The target is ribosomal RNA large subunit methyltransferase H: MRIGLFAVGRLKAGPEKDLAGRYLDRFAKAGPAVGLELARVVETAESRAANAETRKREEAGQLEKALADGSLLVLLDERGKALDSEAFARLLGTLRDSGKRDLMIAIGGADGLDPALHARADAVLNLGKMTWPHQLVRILIAEQLYRAVTILSGHPYHRA

The starting design is a 75-residue minibinder: HLEYLTPEEREDLRADPIFIVAARQIYNYYMRRRGSNPNAAAYAQVIKEVLDRAQRAYQLFLELAERRYRRALRQ

A model of the two together, with the target as the first chain:
Amino acid sequence: MRIGLFAVGRLKAGPEKDLAGRYLDRFAKAGPAVGLELARVVETAESRAANAETRKREEAGQLEKALADGSLLVLLDERGKALDSEAFARLLGTLRDSGKRDLMIAIGGADGLDPALHARADAVLNLGKMTWPHQLVRILIAEQLYRAVTILSGHPYHRA
Amino acid sequence: HLEYLTPEEREDLRADPIFIVAARQIYNYYMRRRGSNPNAAAYAQVIKEVLDRAQRAYQLFLELAERRYRRALRQ
Repeated sequence: MRIGLFAVGRLKAGPEKDLAGRYLDRFAKAGPAVGLELARVVETAESRAANAETRKREEAGQLEKALADGSLLVLLDERGKALDSEAFARLLGTLRDSGKRDLMIAIGGADGLDPALHARADAVLNLGKMTWPHQLVRILIAEQLYRAVTILSGHPYHRA
Repeated sequence: HLEYLTPEEREDLRADPIFIVAARQIYNYYMRRRGSNPNAAAYAQVIKEVLDRAQRAYQLFLELAERRYRRALRQ
């Protein structure tokens, strides 16, 4: 199963980009052994519209353009379910075993994701109760992808 | 006894100096902002947990290699 990331907002050169990149690289290297591949990481600029609802709608339009036909969509949104790392690994494994080909994980900008996307989403998840800066969300999801592969393969990283 | 690990397991065991330096820089950035950002301590703690896990996983791989080596000697 091919897993892509869609992010509203660009990571600047710096330690956050380096750390997220190192986890994505580990995911890309270890994933094929468990039937998971890193697809595209798509970054889009935040909308410049004056109204937050218009910004979210325009950003959702960019996400929809990035989705392959029949792609699964997982939203990272504070309104979603809190998943632990084992539950997330089981979700990815179940979707892989059901023969799903493409999955996009979407990260909103400063305004969050357009609520209309929830009707399209196959899952809506959060990384805990805290409001995270965008840079940390990028690191946390990259680490969770790698951790999910380690759980599926029996690698000791998760239990460390 | 790294020869008792797969090439992929060896890749995961290599300490990545960029990873370590990046994680410490982010940790220190948020630690310095505890007085002005009420969430900074929690952000720093999450990054510390990421760093600590990567370092502990390396030690567990060294133990796995040693255990596989000892098993090979008994056969």

Two binder helices cover the site. The first lies mainly along a target helix bearing P15, L19, R22 and Y23. The second runs from target M130 and W132, past the nonpolar L136, I139 and L140, to R147 and the target's C-terminus.

All structures and outcomes here are computed, and none is measured. Each mutant is built on the reference, the best design so far, and its mutations are kept only if it ranks higher.

## Position 26

Binder I26, in the first helix, rests against target P15, E16 and L19. How would predicted binding shift with I26L? It would likely weaken sharply. The mutant cannot be placed reliably on the target. Since leucine matches isoleucine in size and greasiness, the branching of the side chain probably matters.

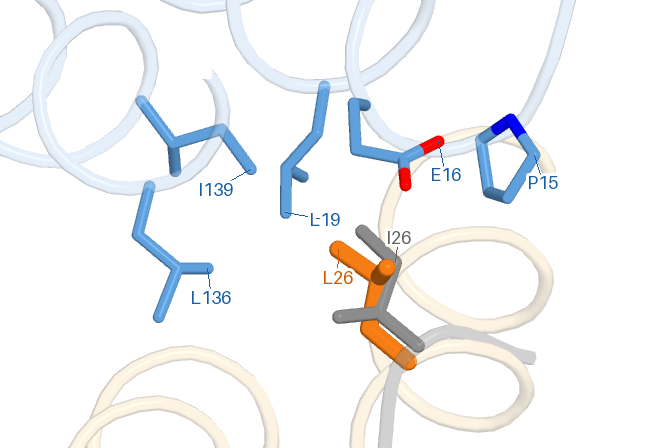
I26L, with the old side chain in gray, the new in orange, and target P15, E16, L19, L136 and I139 in blue. Only one of the repeated predictions is pictured each time, with dashes for its possible hydrogen bonds; some don't hold up in repeat predictions, and the text doesn't count them.

## Position 53

Binder R53, in the second helix, lies against target R147, a like charge, and hydrogen-bonds to the backbone of target Y157, H158 and A160. Does R53E sacrifice predicted binding strength? Yes, it does. Glutamate forms a salt bridge with R147, but the backbone bonds disappear, along with several contacts elsewhere. The new charge pair apparently cannot repay those losses.

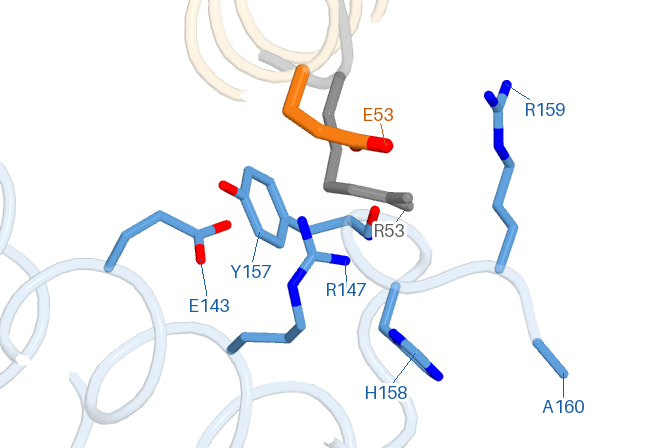
R53E beside target R147, Y157, H158 and A160.

## Positions 12 and 60

Binder D12, in the first helix, hydrogen-bonds to target Y146 and H155, while binder L60, in the second, touches target P156 and A160. Any predicted benefit from D12E/L60A? No benefit, and no harm. Glutamate keeps both partners and adds target R26, while alanine only grazes P156. The changes may offset each other, or both may matter little.

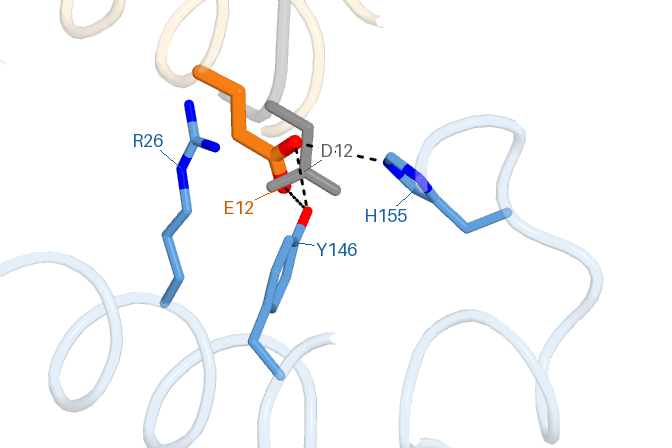
D12E with target R26, Y146 and H155.

## Positions 19 and 47

Binder F19 meets target L19 and Y23, and binder I47 meets target L136 and I139. Suppose we introduce F19Y/I47M: what happens? Predicted binding decreases steeply, and no dependable arrangement emerges. Either the added hydroxyl or the more flexible methionine could disturb packing, but we cannot separate them.

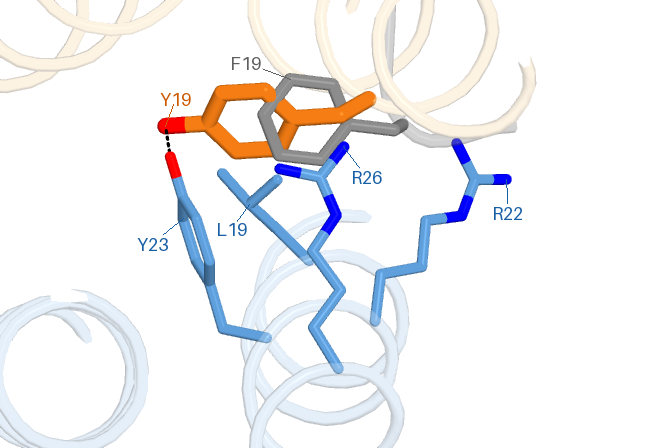
F19Y among target L19, R22, Y23 and R26.

## Positions 53 and 54

Binder R53 holds the target's tail, and its neighbor A54 just brushes target Y23 and Y157. Would ordering R53D/A54T give us a better binder? No, a far worse one is predicted, with no trustworthy placement. Aspartate probably cannot replace arginine's backbone bonds, though threonine, a poorer helix former than alanine, may contribute.

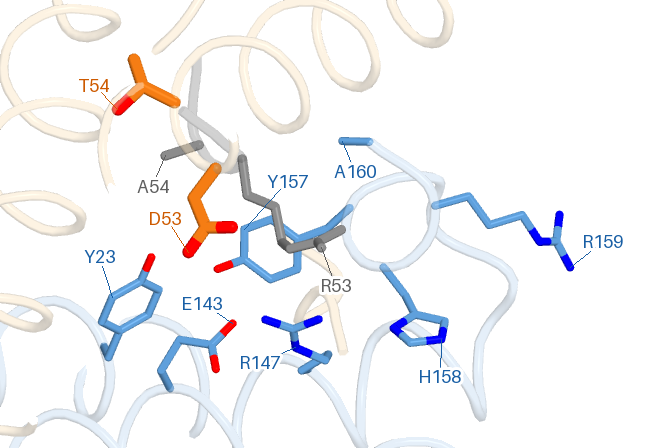
R53D/A54T laid onto the reference pose, near target Y23, R147, Y157 and A160.

## Positions 22 and 53

Binder A22 touches target P15, while binder R53 lies against target R147, Y157 and A160. How would binding shift with A22F/R53Y? It is predicted to weaken greatly, leaving the complex uncertain. Phenylalanine may crowd the target helix, or tyrosine may fail to reproduce arginine's hydrogen bonds.

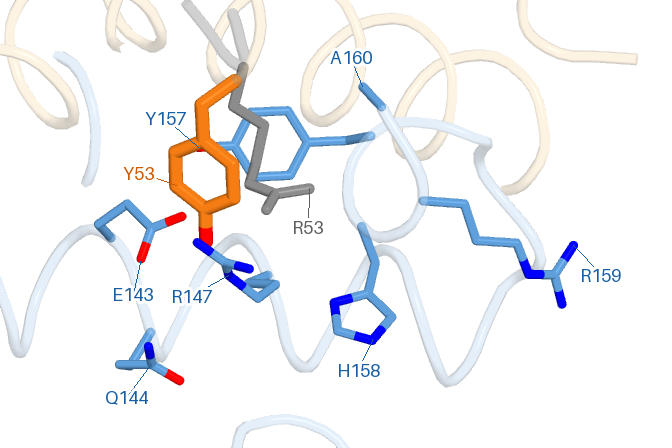
R53Y overlaid on the reference pose, with target E143, R147, Y157 and A160.

## Position 47

Binder I47 sits against target L136 and I139. Does I47A sacrifice binding strength? No, predicted strength is roughly preserved. Alanine makes no lasting contact, while binder V50 picks up target L19. This suggests that the isoleucine's packing is dispensable.

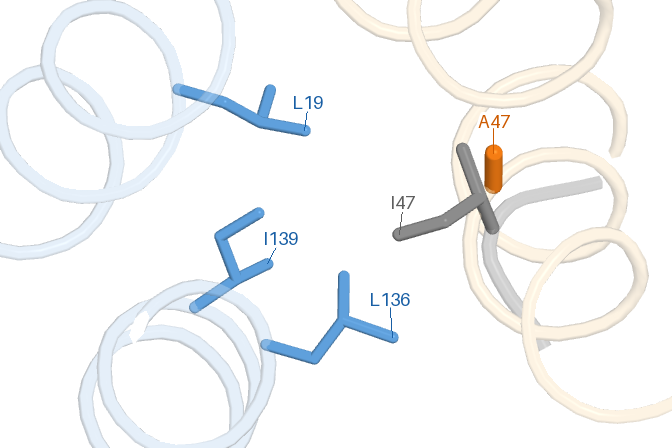
I47A with target L19, L136 and I139.

## Positions 43 and 46

Binder Y43 nestles among target M130, W132, P133 and L136 and hydrogen-bonds to the backbone of target T131. Binder V46 touches target W132 and L140. Any benefit from Y43G/V46T? None: it is a severe predicted liability, with no clear bound position. Losing the ring for a helix-loosening glycine is a plausible cause, but threonine also brings polarity to a nonpolar patch.

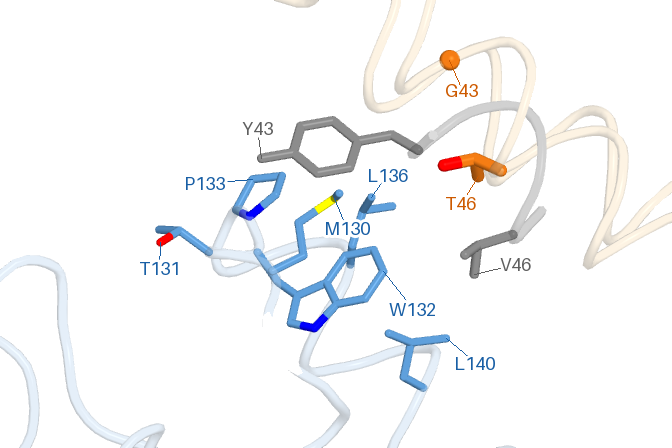
Y43G/V46T laid onto the reference pose, by target M130, T131, W132 and L140.

## Positions 22 and 25

Binder A22 and Q25 both lean on target P15. What happens if we introduce A22I/Q25F? Predicted binding falls heavily, and the binder finds no convincing position. Two bulkier side chains may overcrowd the surface around the proline, although either alone could be responsible.

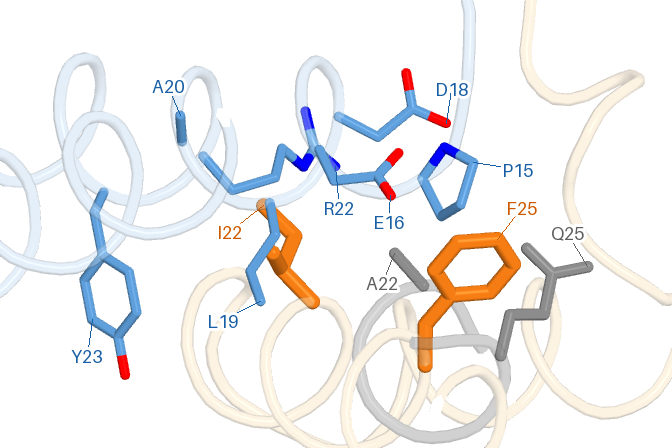
A22I/Q25F overlaid on the reference pose, facing target P15, D18 and L19.

## Positions 46 and 61

Binder V46 contacts target W132 and L140, and farther along the second helix F61 contacts target H155 and P156. Would ordering V46K/F61A give us a better binder? Yes, a better one is predicted, and it becomes the reference.

Lysine keeps both of valine's partners, while alanine has no stable contact. Lysine's long carbon chain may cover the patch while its charge stays near water, but the gain could also come from removing the phenylalanine.

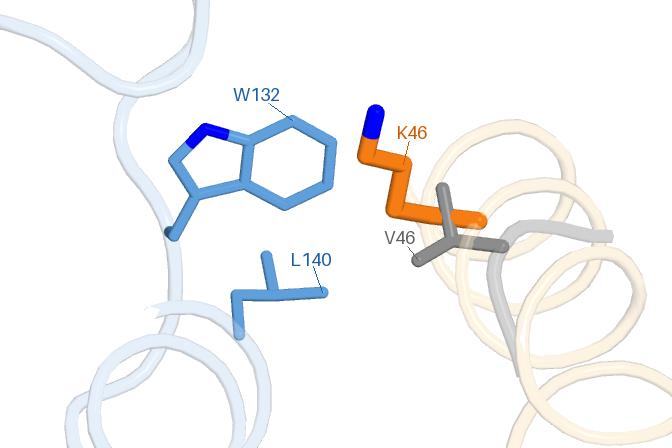
V46K against target W132 and L140.

## Position 57

Binder A57 rests on target Y157. How would predicted binding shift with A57S? It would probably not shift. Serine keeps that contact, and binder K46 gains a hydrogen bond to the backbone of target L127. Either small side chain seems to fit.

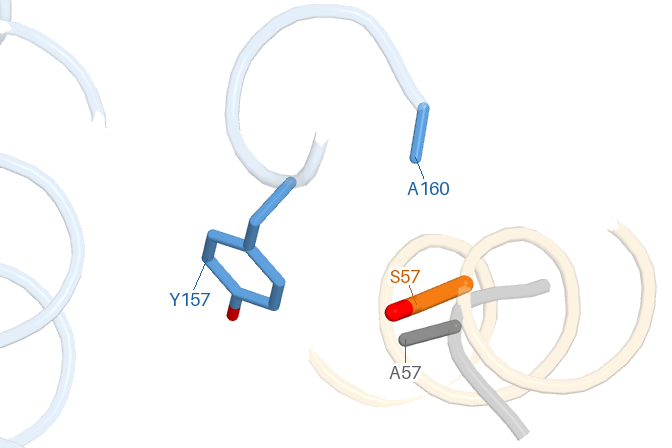
A57S beside target Y157 and A160.

## Positions 15 and 46

Binder A15 scarcely reaches target R22, and binder K46 lies across target W132 and L140. Does A15W/K46Y sacrifice binding strength? Yes, predicted strength drops. Tryptophan only skims target R26, tyrosine keeps lysine's packing partners, and binder I47 loses target I139. A rigid ring may suit position 46 less well, though a largely unused tryptophan could also carry a cost.

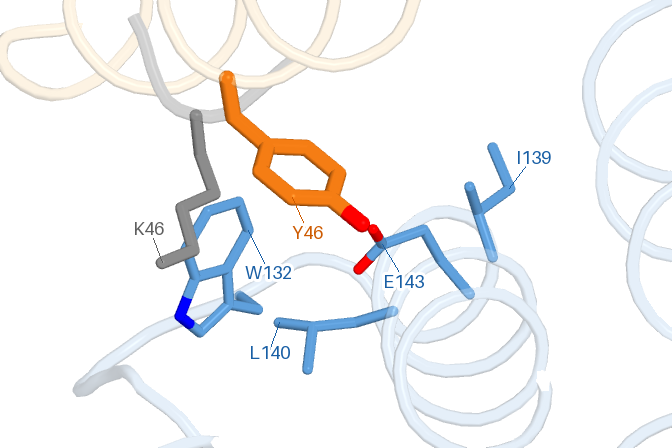
K46Y with target W132, I139, L140 and E143.

## Positions 19 and 54

In this reference, binder F19 touches target L19 and R22, and binder A54 grazes target Y23. Any benefit from F19I/A54W? None, and the predicted loss is large. The binder moves, putting isoleucine on target I139 and tryptophan on target M130. Perhaps tryptophan cannot fit where alanine sat, but neither mutation is tested alone.

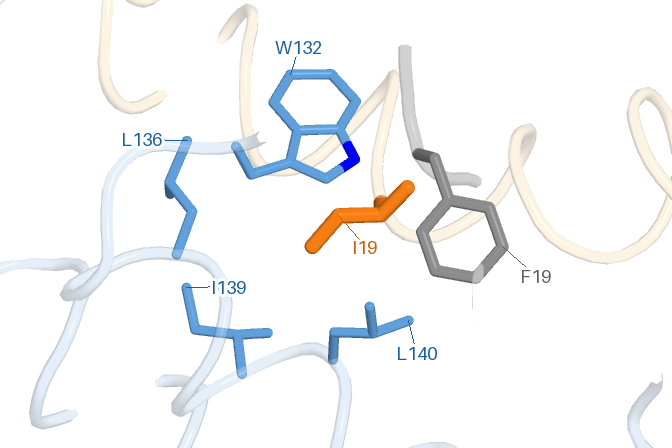
F19I, with the old binder laid onto the new pose, near target W132, L136, I139 and L140.

## Position 19

Binder F19 again starts against target L19 and R22. Suppose we introduce F19D: what happens? Predicted binding stays about where it is. Aspartate still touches target L19 and forms salt bridges with target R22 and R26, while binder D16 loses its bridge to R26. Charge pairing plausibly makes up for the missing ring.

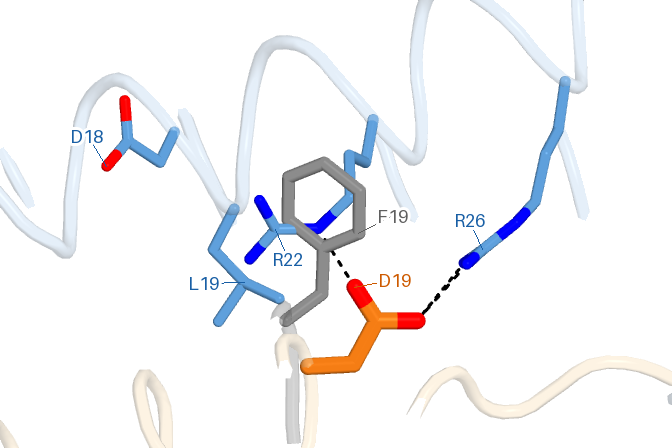
F19D among target D18, L19, R22 and R26.

## Position 22

Binder A22 reaches only target P15. Would ordering A22L give us a better binder? Yes, a far better one is predicted, and it becomes the reference.

Leucine spans target P15, D18 and L19, probably filling space that alanine leaves open. Its shape may fit where phenylalanine and isoleucine do not, though each of those came with a second mutation. Elsewhere, binder Y30 loses target L136, and binder K46 bonds to the backbone of target L127. That bond also appears in neutral mutants, so it is unlikely to explain the gain.

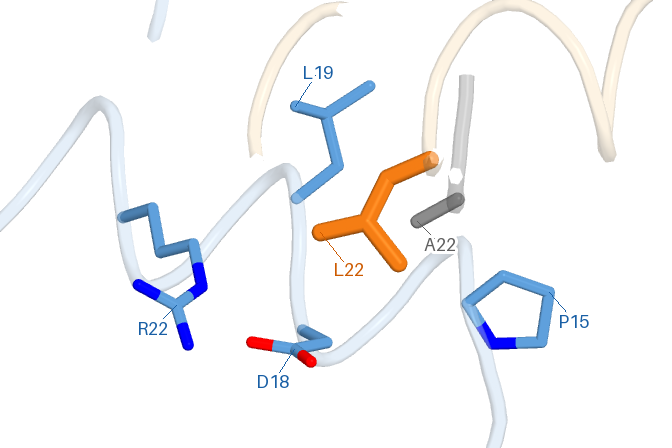
A22L with target P15, D18, L19 and R22.

## Position 26 again

One turn from the new leucine, binder I26 still contacts target P15, E16 and L19. How would predicted binding shift with I26F? It would likely weaken drastically, and no reliable complex emerges. Together with I26L, this suggests a spot that requires a particular shape as well as a nonpolar side chain.

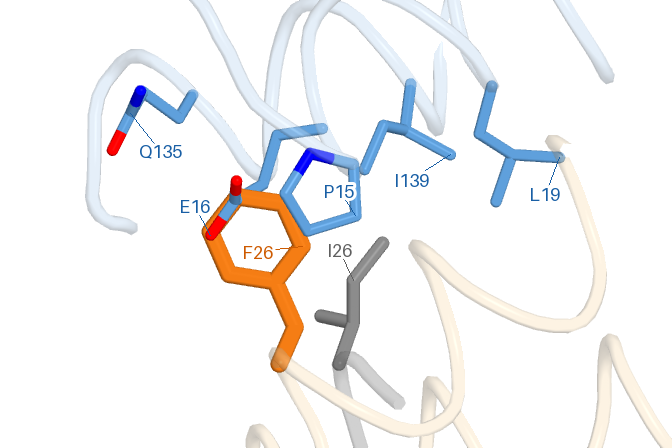
I26F laid onto the reference pose, near target P15, E16 and L19.

## Position 50

Binder V50, in the second helix, touches target Y23. Does V50W sacrifice binding strength? Yes, a great deal of predicted strength is lost. Tryptophan lies instead against target I139, L140 and E143, while binder D12 loses target R26 and binder N39 loses target M130. The large ring probably unsettles the fit at both ends of the interface.

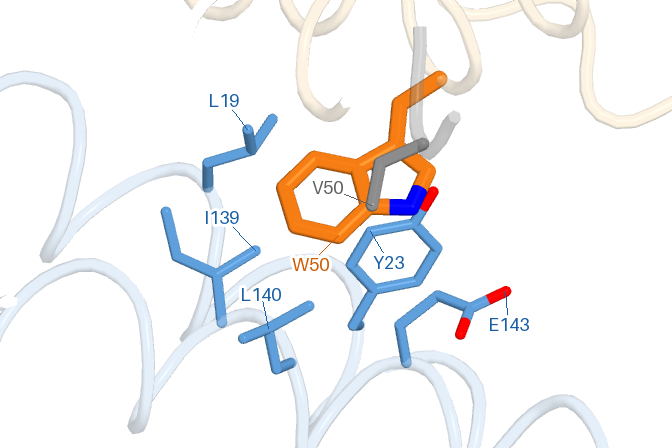
V50W among target Y23, I139, L140 and E143.

## What the target wants

The best design carries A22L/V46K/F61A and is predicted to bind far better than the start, with a confidently modelled interface: HLEYLTPEEREDLRADPIFIVLARQIYNYYMRRRGSNPNAAAYAQKIKEVLDRAQRAYQLALELAERRYRRALRQ

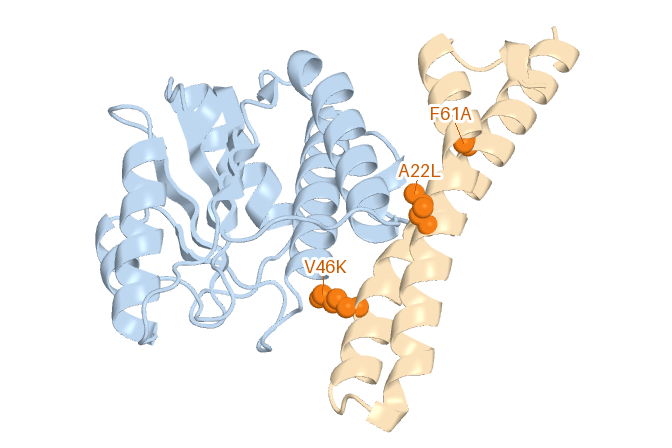
The whole final complex, with the target in pale blue, the binder in pale orange and the side chains that differ from the start as orange spheres.

On the binder's first helix, the predictions favor closely fitted aliphatic side chains around target P15 and L19: leucine at 22, the clearest single gain, and isoleucine at 26. Binder position 19 accepts either phenylalanine or an aspartate that pairs with the target's arginines.

On the second helix, they favor arginine at 53, reaching the target's tail, and a compact valine at 50. They also favor tyrosine at 43 and lysine at 46 beside target W132, with alanine at 61, although that evidence comes from paired mutations. Alanine at binder position 47 and serine at 57 are tolerated.

The predictions argue against aromatic rings at binder positions 26 and 50, against treating leucine and isoleucine as interchangeable, and against making position 53 acidic merely because a target arginine is nearby.